Engineer: The target is Pumpkin Fruit Chymotrypsin Inhibitor: MAEKSSWPELVGEDGEEAVKIIQQENPSLDVILMPRGQNWATLDCRPNRVRVFNDESGKVNSIPRIG

The starting antibody Fv, numbered sequentially along each chain, is: VH: EVQLVESGGGLVQPGGSLRLSCAASGFTFSRYLMNWVRQAPGKGLEWVGEIESKSEGGTTHYAESVKGRFTISRDDSKNSLYLQMNSLKTEDTAVYYCARLSALIIVITGDQDYESPWGQGTTVTVSS VL: DIVMTQTPLSLSVTPGQPASISCKSSQSLEHLDFPTMLNWVLQKPGQSPQRLIYEASNRDSGVPDRFSGSGSGTDFTLKISRVEAEDVGVYYCMQTFLPITFGQGTKLEIK

Analyst: All structures and binding effects here are computed predictions, not experimental measurements.

Engineer: The first round is heavy-chain L33P, in CDR-H1, where the leucine rests against target Thr42. What does proline do?

Analyst: Predicted affinity falls, so Leu33 stays. Proline still meets Thr42, but heavy-chain Glu56 loses its hydrogen bond to that residue's backbone, despite gaining a salt bridge to target Arg49. The rigid proline may be disturbing how neighboring loops sit.

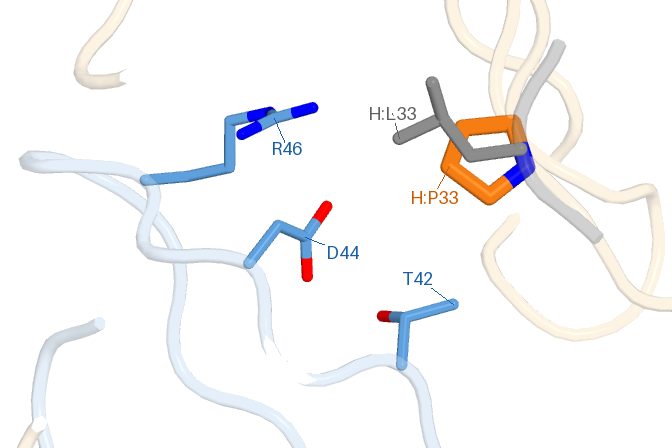
Heavy-chain L33P near target Thr42, Asp44 and Arg46, with the old side chain gray, the new one orange and target residues blue. Throughout, dashed lines are the polar contacts of just the one model drawn; only those that persist from model to model count as bonds in the text.

Engineer: What about light-chain H31F/L98Y? His31 in CDR-L1 touches target Cys45 and hydrogen-bonds to the Ile66 backbone, while Leu98 in CDR-L3 lies against target Arg46.

Analyst: The modelled interface improves, making this the best design so far. Phe31 gives up the hydrogen bond and packs against both Cys45 and Ile66, while Tyr98 keeps the Arg46 contact. A phenyl ring plausibly suits that nonpolar patch, though the two mutations are not separated.

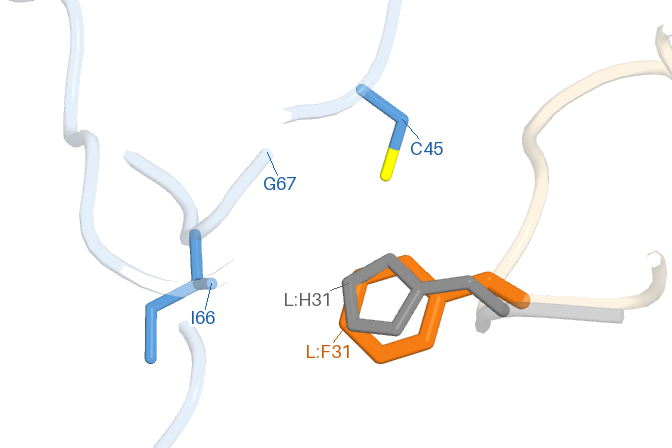
Light-chain H31F beside target Cys45, Ile66 and Gly67.

Engineer: On that background comes heavy-chain I106D, in CDR-H3. The isoleucine only grazes target Asn39 and Trp40.

Analyst: Predicted affinity rises, and the mutation is kept. Asp106 settles against Asn39, and heavy-chain Ile108 now reaches target Asn39 and Asn61, although heavy-chain Val107 leaves Trp40. No salt bridge appears, so a small polar residue may simply suit this spot better than a mostly unused hydrophobic one.

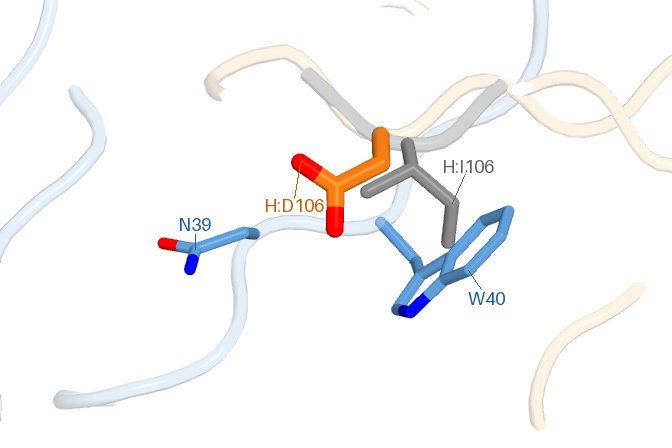
Heavy-chain I106D with target Asn39 and Trp40.

Engineer: Next is heavy-chain S102H/Q112V with light-chain Y98L. In CDR-H3, Ser102 brushes target Thr42 and Leu43, and Gln112 hardly reaches Leu43. Tyr98 sits against target Arg46.

Analyst: This scores above the best design so far and replaces it. His102 packs against target Thr42 and Asp44, Val112 remains marginal, and the restored Leu98 still meets Arg46. Light-chain Phe31 also picks up target Pro47. Histidine filling space that serine leaves open is a reasonable explanation, but the gain belongs to all three mutations together.

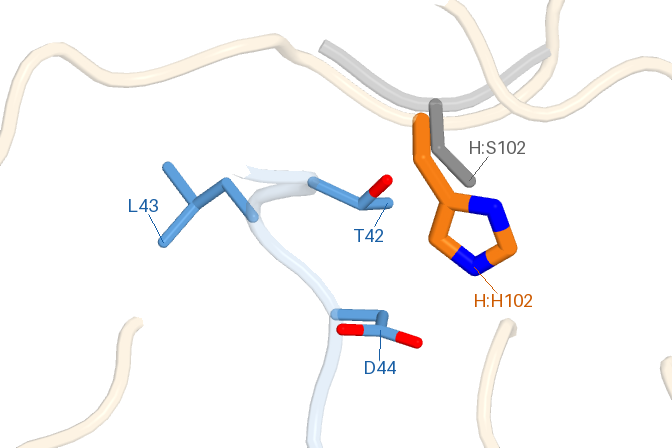
Heavy-chain S102H alongside target Thr42, Leu43 and Asp44.

Engineer: How does heavy-chain I105Y fare? This CDR-H3 isoleucine contacts target Leu43, and its backbone hydrogen-bonds to that of target Ala41.

Analyst: Predicted affinity is about the same, and Ile105 stays. Tyrosine preserves both interactions and adds packing against target Ala41 and Thr42, yet the wider contact brings no evident benefit.

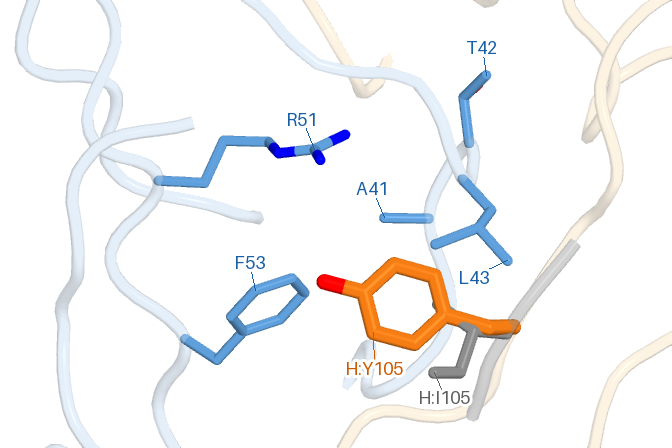
Heavy-chain I105Y among target Ala41, Thr42, Leu43, Arg51 and Phe53.

Engineer: And heavy-chain V107I, in the same loop? Valine pairs backbone to backbone with target Asn39 and nestles against Asn39 and Phe53.

Analyst: It scores level with the best design so far, which keeps valine. Isoleucine makes the same contacts, suggesting that the site has room for an extra carbon but little use for it.

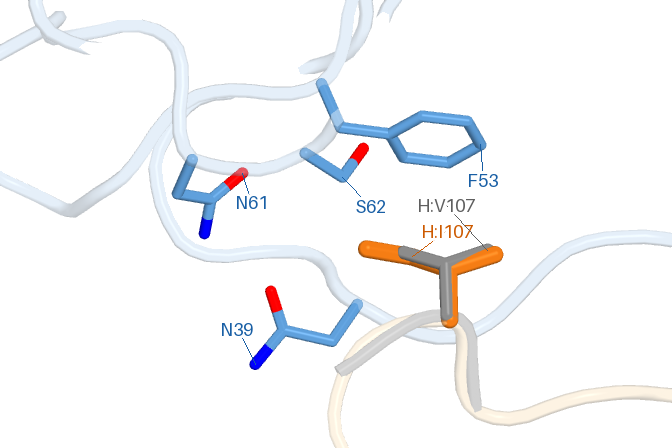
Heavy-chain V107I near target Asn39, Phe53, Asn61 and Ser62.

Engineer: Take heavy-chain E50Q with light-chain F31Y. Glu50 in CDR-H2 forms a salt bridge with target Arg46, and Phe31 covers target Cys45, Pro47 and Ile66.

Analyst: The pair is predicted to bind about equally well, and neither is adopted. Tyr31 covers the same patch, while neutral Gln50 loses the bridge and scarcely meets Arg46. Heavy-chain Glu52 also pairs with that arginine, which may cushion the loss.

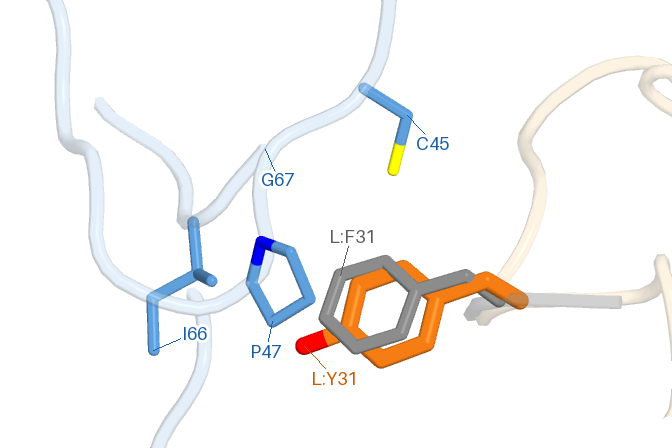
Light-chain F31Y with target Cys45, Pro47, Ile66 and Gly67.

Engineer: What happens with heavy-chain A103D/I108L, both in CDR-H3? Ala103 touches target Leu43 and shares a backbone hydrogen bond with it. Ile108 leans on target Asn39 and Asn61.

Analyst: Predicted affinity hardly moves, so the design is unchanged. Both replacements keep those contacts. The hydrogen bond at position 103 uses main-chain atoms, which probably explains why it survives such a different side chain.

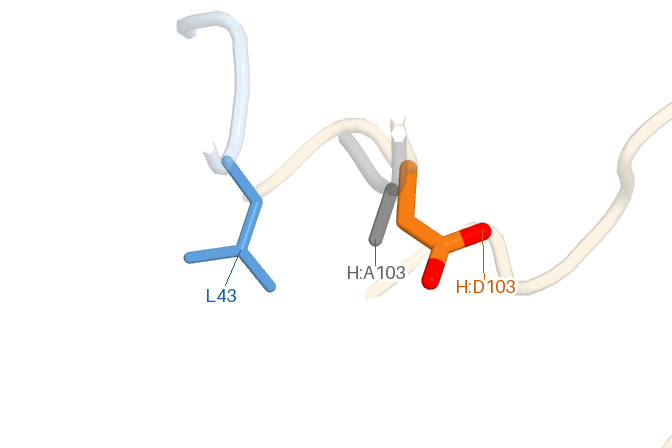
Heavy-chain A103D beside target Leu43.

Engineer: This round combines heavy-chain R31F/E56L with light-chain F31V. Arg31 in CDR-H1 lies against target Trp40. Glu56 in CDR-H2 touches target Met34, Ala41 and Thr42, hydrogen-bonds to Thr42's side chain and backbone, and forms a salt bridge with Arg51. Light-chain Phe31 has its Cys45, Pro47 and Ile66 patch on the target.

Analyst: The modelled interface deteriorates, and the set is dropped. Leu56 retains only Met34, the new heavy-chain phenylalanine has no lasting contact, and light-chain Val31 reaches only Cys45. Light-chain Asp33 also loses its salt bridge to target Arg65. Leucine cannot replace glutamate's polar bonds, a likely cost, though any of the three mutations could contribute.

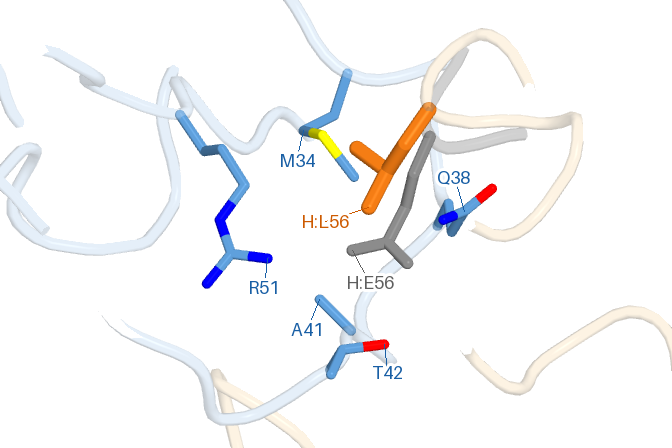
Heavy-chain E56L among target Met34, Gln38, Ala41, Thr42 and Arg51.

Engineer: How about heavy-chain I105W with light-chain F31R? Ile105 holds target Ala41 by its backbone and touches Leu43, and Phe31 again starts on target Cys45, Pro47 and Ile66.

Analyst: There is little change in predicted affinity, and neither is carried forward. Trp105 keeps the isoleucine's interactions. Arg31 touches only Cys45, and the bridge from light-chain Asp33 to target Arg65 disappears. Light-chain Phe34 gains target Leu43 and Asp44, perhaps compensating, but the contacts do not clearly explain the tie. In this combination, light-chain position 31 manages without a ring.

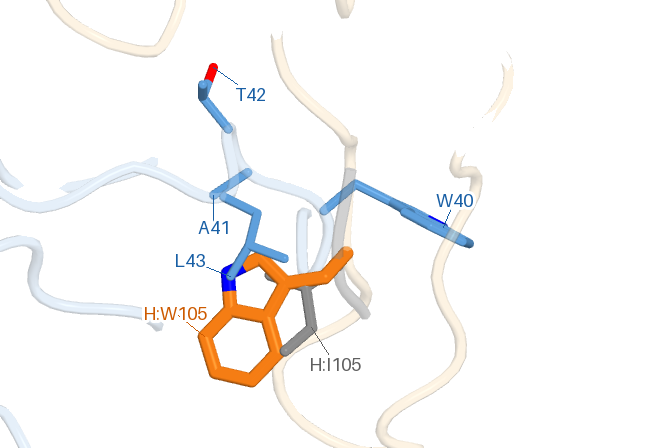
Heavy-chain I105W along target Trp40, Ala41, Thr42 and Leu43.

Engineer: Then heavy-chain H102P/I108R. His102 rests on target Thr42 and Asp44, and Ile108 on target Asn39 and Asn61.

Analyst: That variant is predicted to bind worse and is set aside. Arg108 keeps its contacts and adds a hydrogen bond to the Asn61 backbone, whereas Pro102 only skims target Thr42 through Asp44. Lost histidine packing or a constrained loop is the likelier cause, although the arginine cannot be ruled out.

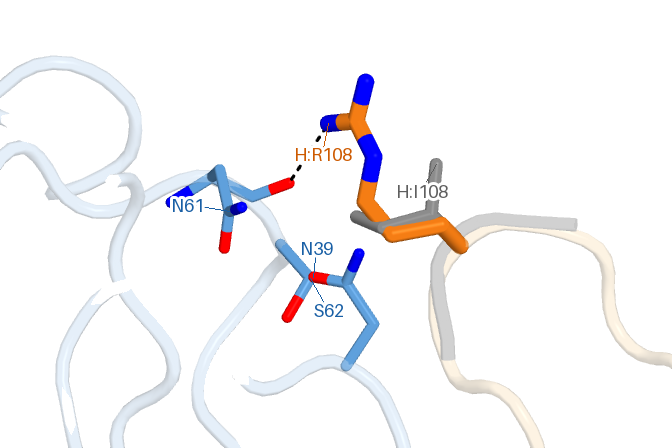
Heavy-chain I108R near target Asn39, Asn61 and Ser62.

Engineer: What of heavy-chain L33D/E56N/A103Y? Leu33 touches target Thr42, Glu56 bonds to target Thr42 and Arg51, and Ala103 pairs with the backbone of target Leu43.

Analyst: Predicted affinity decreases, so none is kept. Tyr103 preserves the backbone pairing. Asn56 hydrogen-bonds to target Thr42, Asp44, Arg49 and Arg51, but lacks glutamate's salt bridge and packing. Asp33 and heavy-chain Glu52 both sit close to Asp44, and heavy-chain Glu50 loses its bridge to target Arg46. Crowded negative charge and lost ion pairs may outweigh the new hydrogen bonds, with no single mutation isolated as the cause.

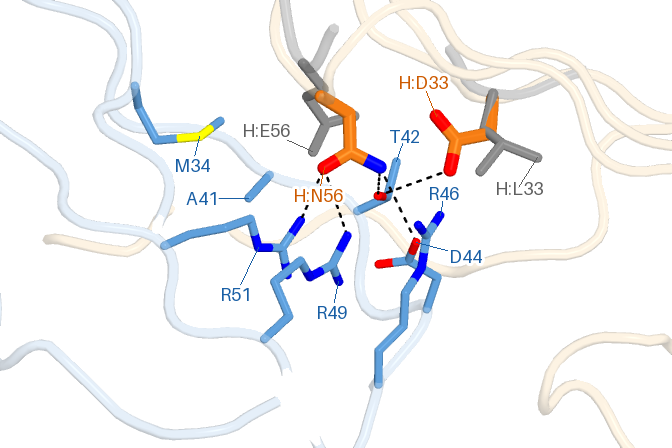
Heavy-chain L33D/E56N with target Met34, Thr42, Asp44, Arg46, Arg49 and Arg51.

Engineer: Heavy-chain E52D shortens a CDR-H2 side chain that forms a salt bridge with target Arg46. What follows?

Analyst: It scores roughly even, and Glu52 remains. Aspartate keeps the bridge but lies near the like charge of target Asp44, as does heavy-chain Glu56, which gains a bridge to target Arg49. These effects may offset each other.

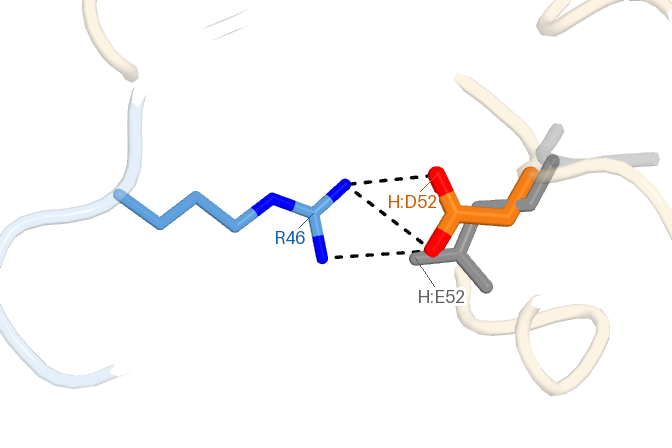
Heavy-chain E52D beside target Arg46.

Engineer: Consider light-chain E30S/L32G/L98I. In CDR-L1, Glu30 has no consistent partner and Leu32 touches target Ser5 and Ile66. Leu98 meets target Arg46.

Analyst: Predicted affinity holds about steady, and the set is not taken up. Neither Ser30 nor Gly32 engages the target, and Ile98 only brushes Arg46. The two leucine contacts therefore seem to contribute little, at least in this combination.

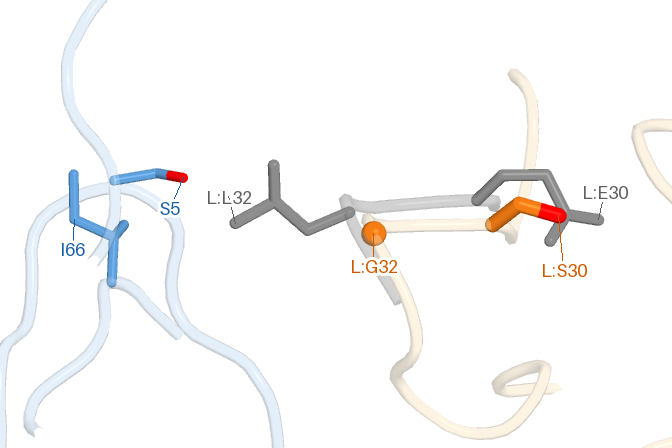
Light-chain E30S/L32G with target Ser5 and Ile66.

Engineer: And heavy-chain K54E/I105Y/D106N? Lys54 in CDR-H2 makes no stable contact, Ile105 meets target Ala41 and Leu43, and Asp106, in the best design so far, only grazes target Asn39 and Trp40.

Analyst: The variant is predicted to bind much the same and is not kept. Glu54 finds no partner, Tyr105 again spreads over target Ala41, Thr42 and Leu43, and Asn106 rests against Trp40. That fits the idea that position 106 benefits from polarity without needing a charge.

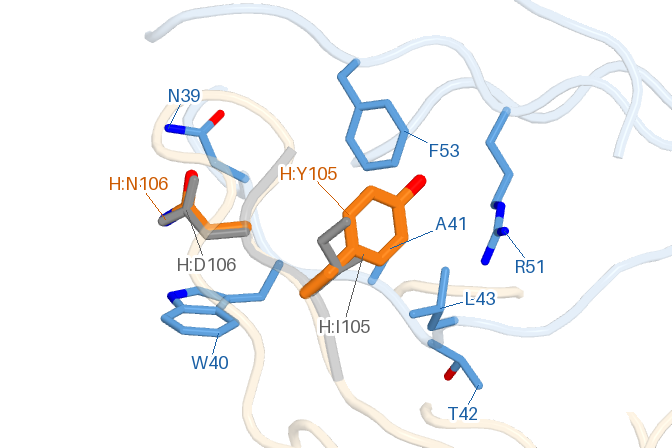
Heavy-chain I105Y/D106N near target Asn39, Trp40, Ala41, Thr42 and Leu43.

Engineer: Which design comes out best overall?

Analyst: The one from the fourth round, carrying heavy-chain S102H/I106D/Q112V and light-chain H31F. It scores far above the start, and its interface is predicted with confidence.

Its sequence is: VH: EVQLVESGGGLVQPGGSLRLSCAASGFTFSRYLMNWVRQAPGKGLEWVGEIESKSEGGTTHYAESVKGRFTISRDDSKNSLYLQMNSLKTEDTAVYYCARLHALIDVITGDVDYESPWGQGTTVTVSS VL: DIVMTQTPLSLSVTPGQPASISCKSSQSLEFLDFPTMLNWVLQKPGQSPQRLIYEASNRDSGVPDRFSGSGSGTDFTLKISRVEAEDVGVYYCMQTFLPITFGQGTKLEIK

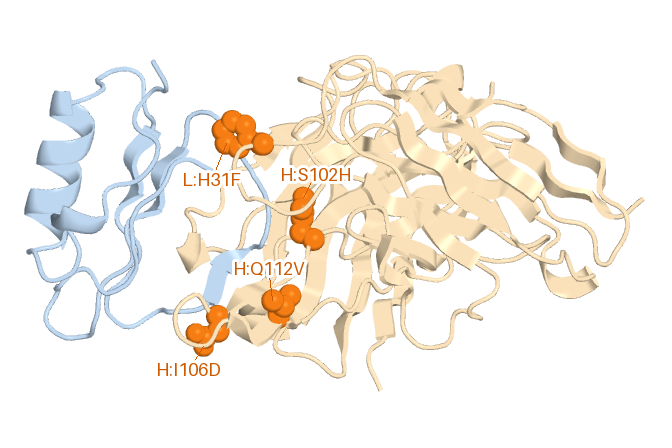
The whole final complex, with the target pale blue, the binder pale orange and side chains that differ from the start as orange spheres.

Engineer: So what does this target want from a binder?

Analyst: The predictions favor a CDR-H3 running along target Asn39 to Leu43, with backbone hydrogen bonds from heavy-chain positions 103, 105 and 107. Larger side chains fit there without evident gain. A small polar residue is favored over isoleucine at heavy-chain 106, the only gain traced to a single mutation. Histidine at heavy-chain 102, against target Thr42 and Asp44, is supported only by combined mutations.

In CDR-H2, the models favor acidic residues facing the target's arginines: Glu56 for Arg51 and nearby Thr42, and Glu50 and Glu52 for Arg46, where some variation is tolerated. On the light chain, phenylalanine or tyrosine at 31 suits target Cys45, Pro47 and Ile66, though arginine passes in one combination.

The predictions argue against proline at heavy-chain 33. Less certainly, because the mutations come in groups, they also disfavor proline at heavy-chain 102, aspartate at heavy-chain 33 beside target Asp44, and replacing heavy-chain Glu56 with a neutral residue.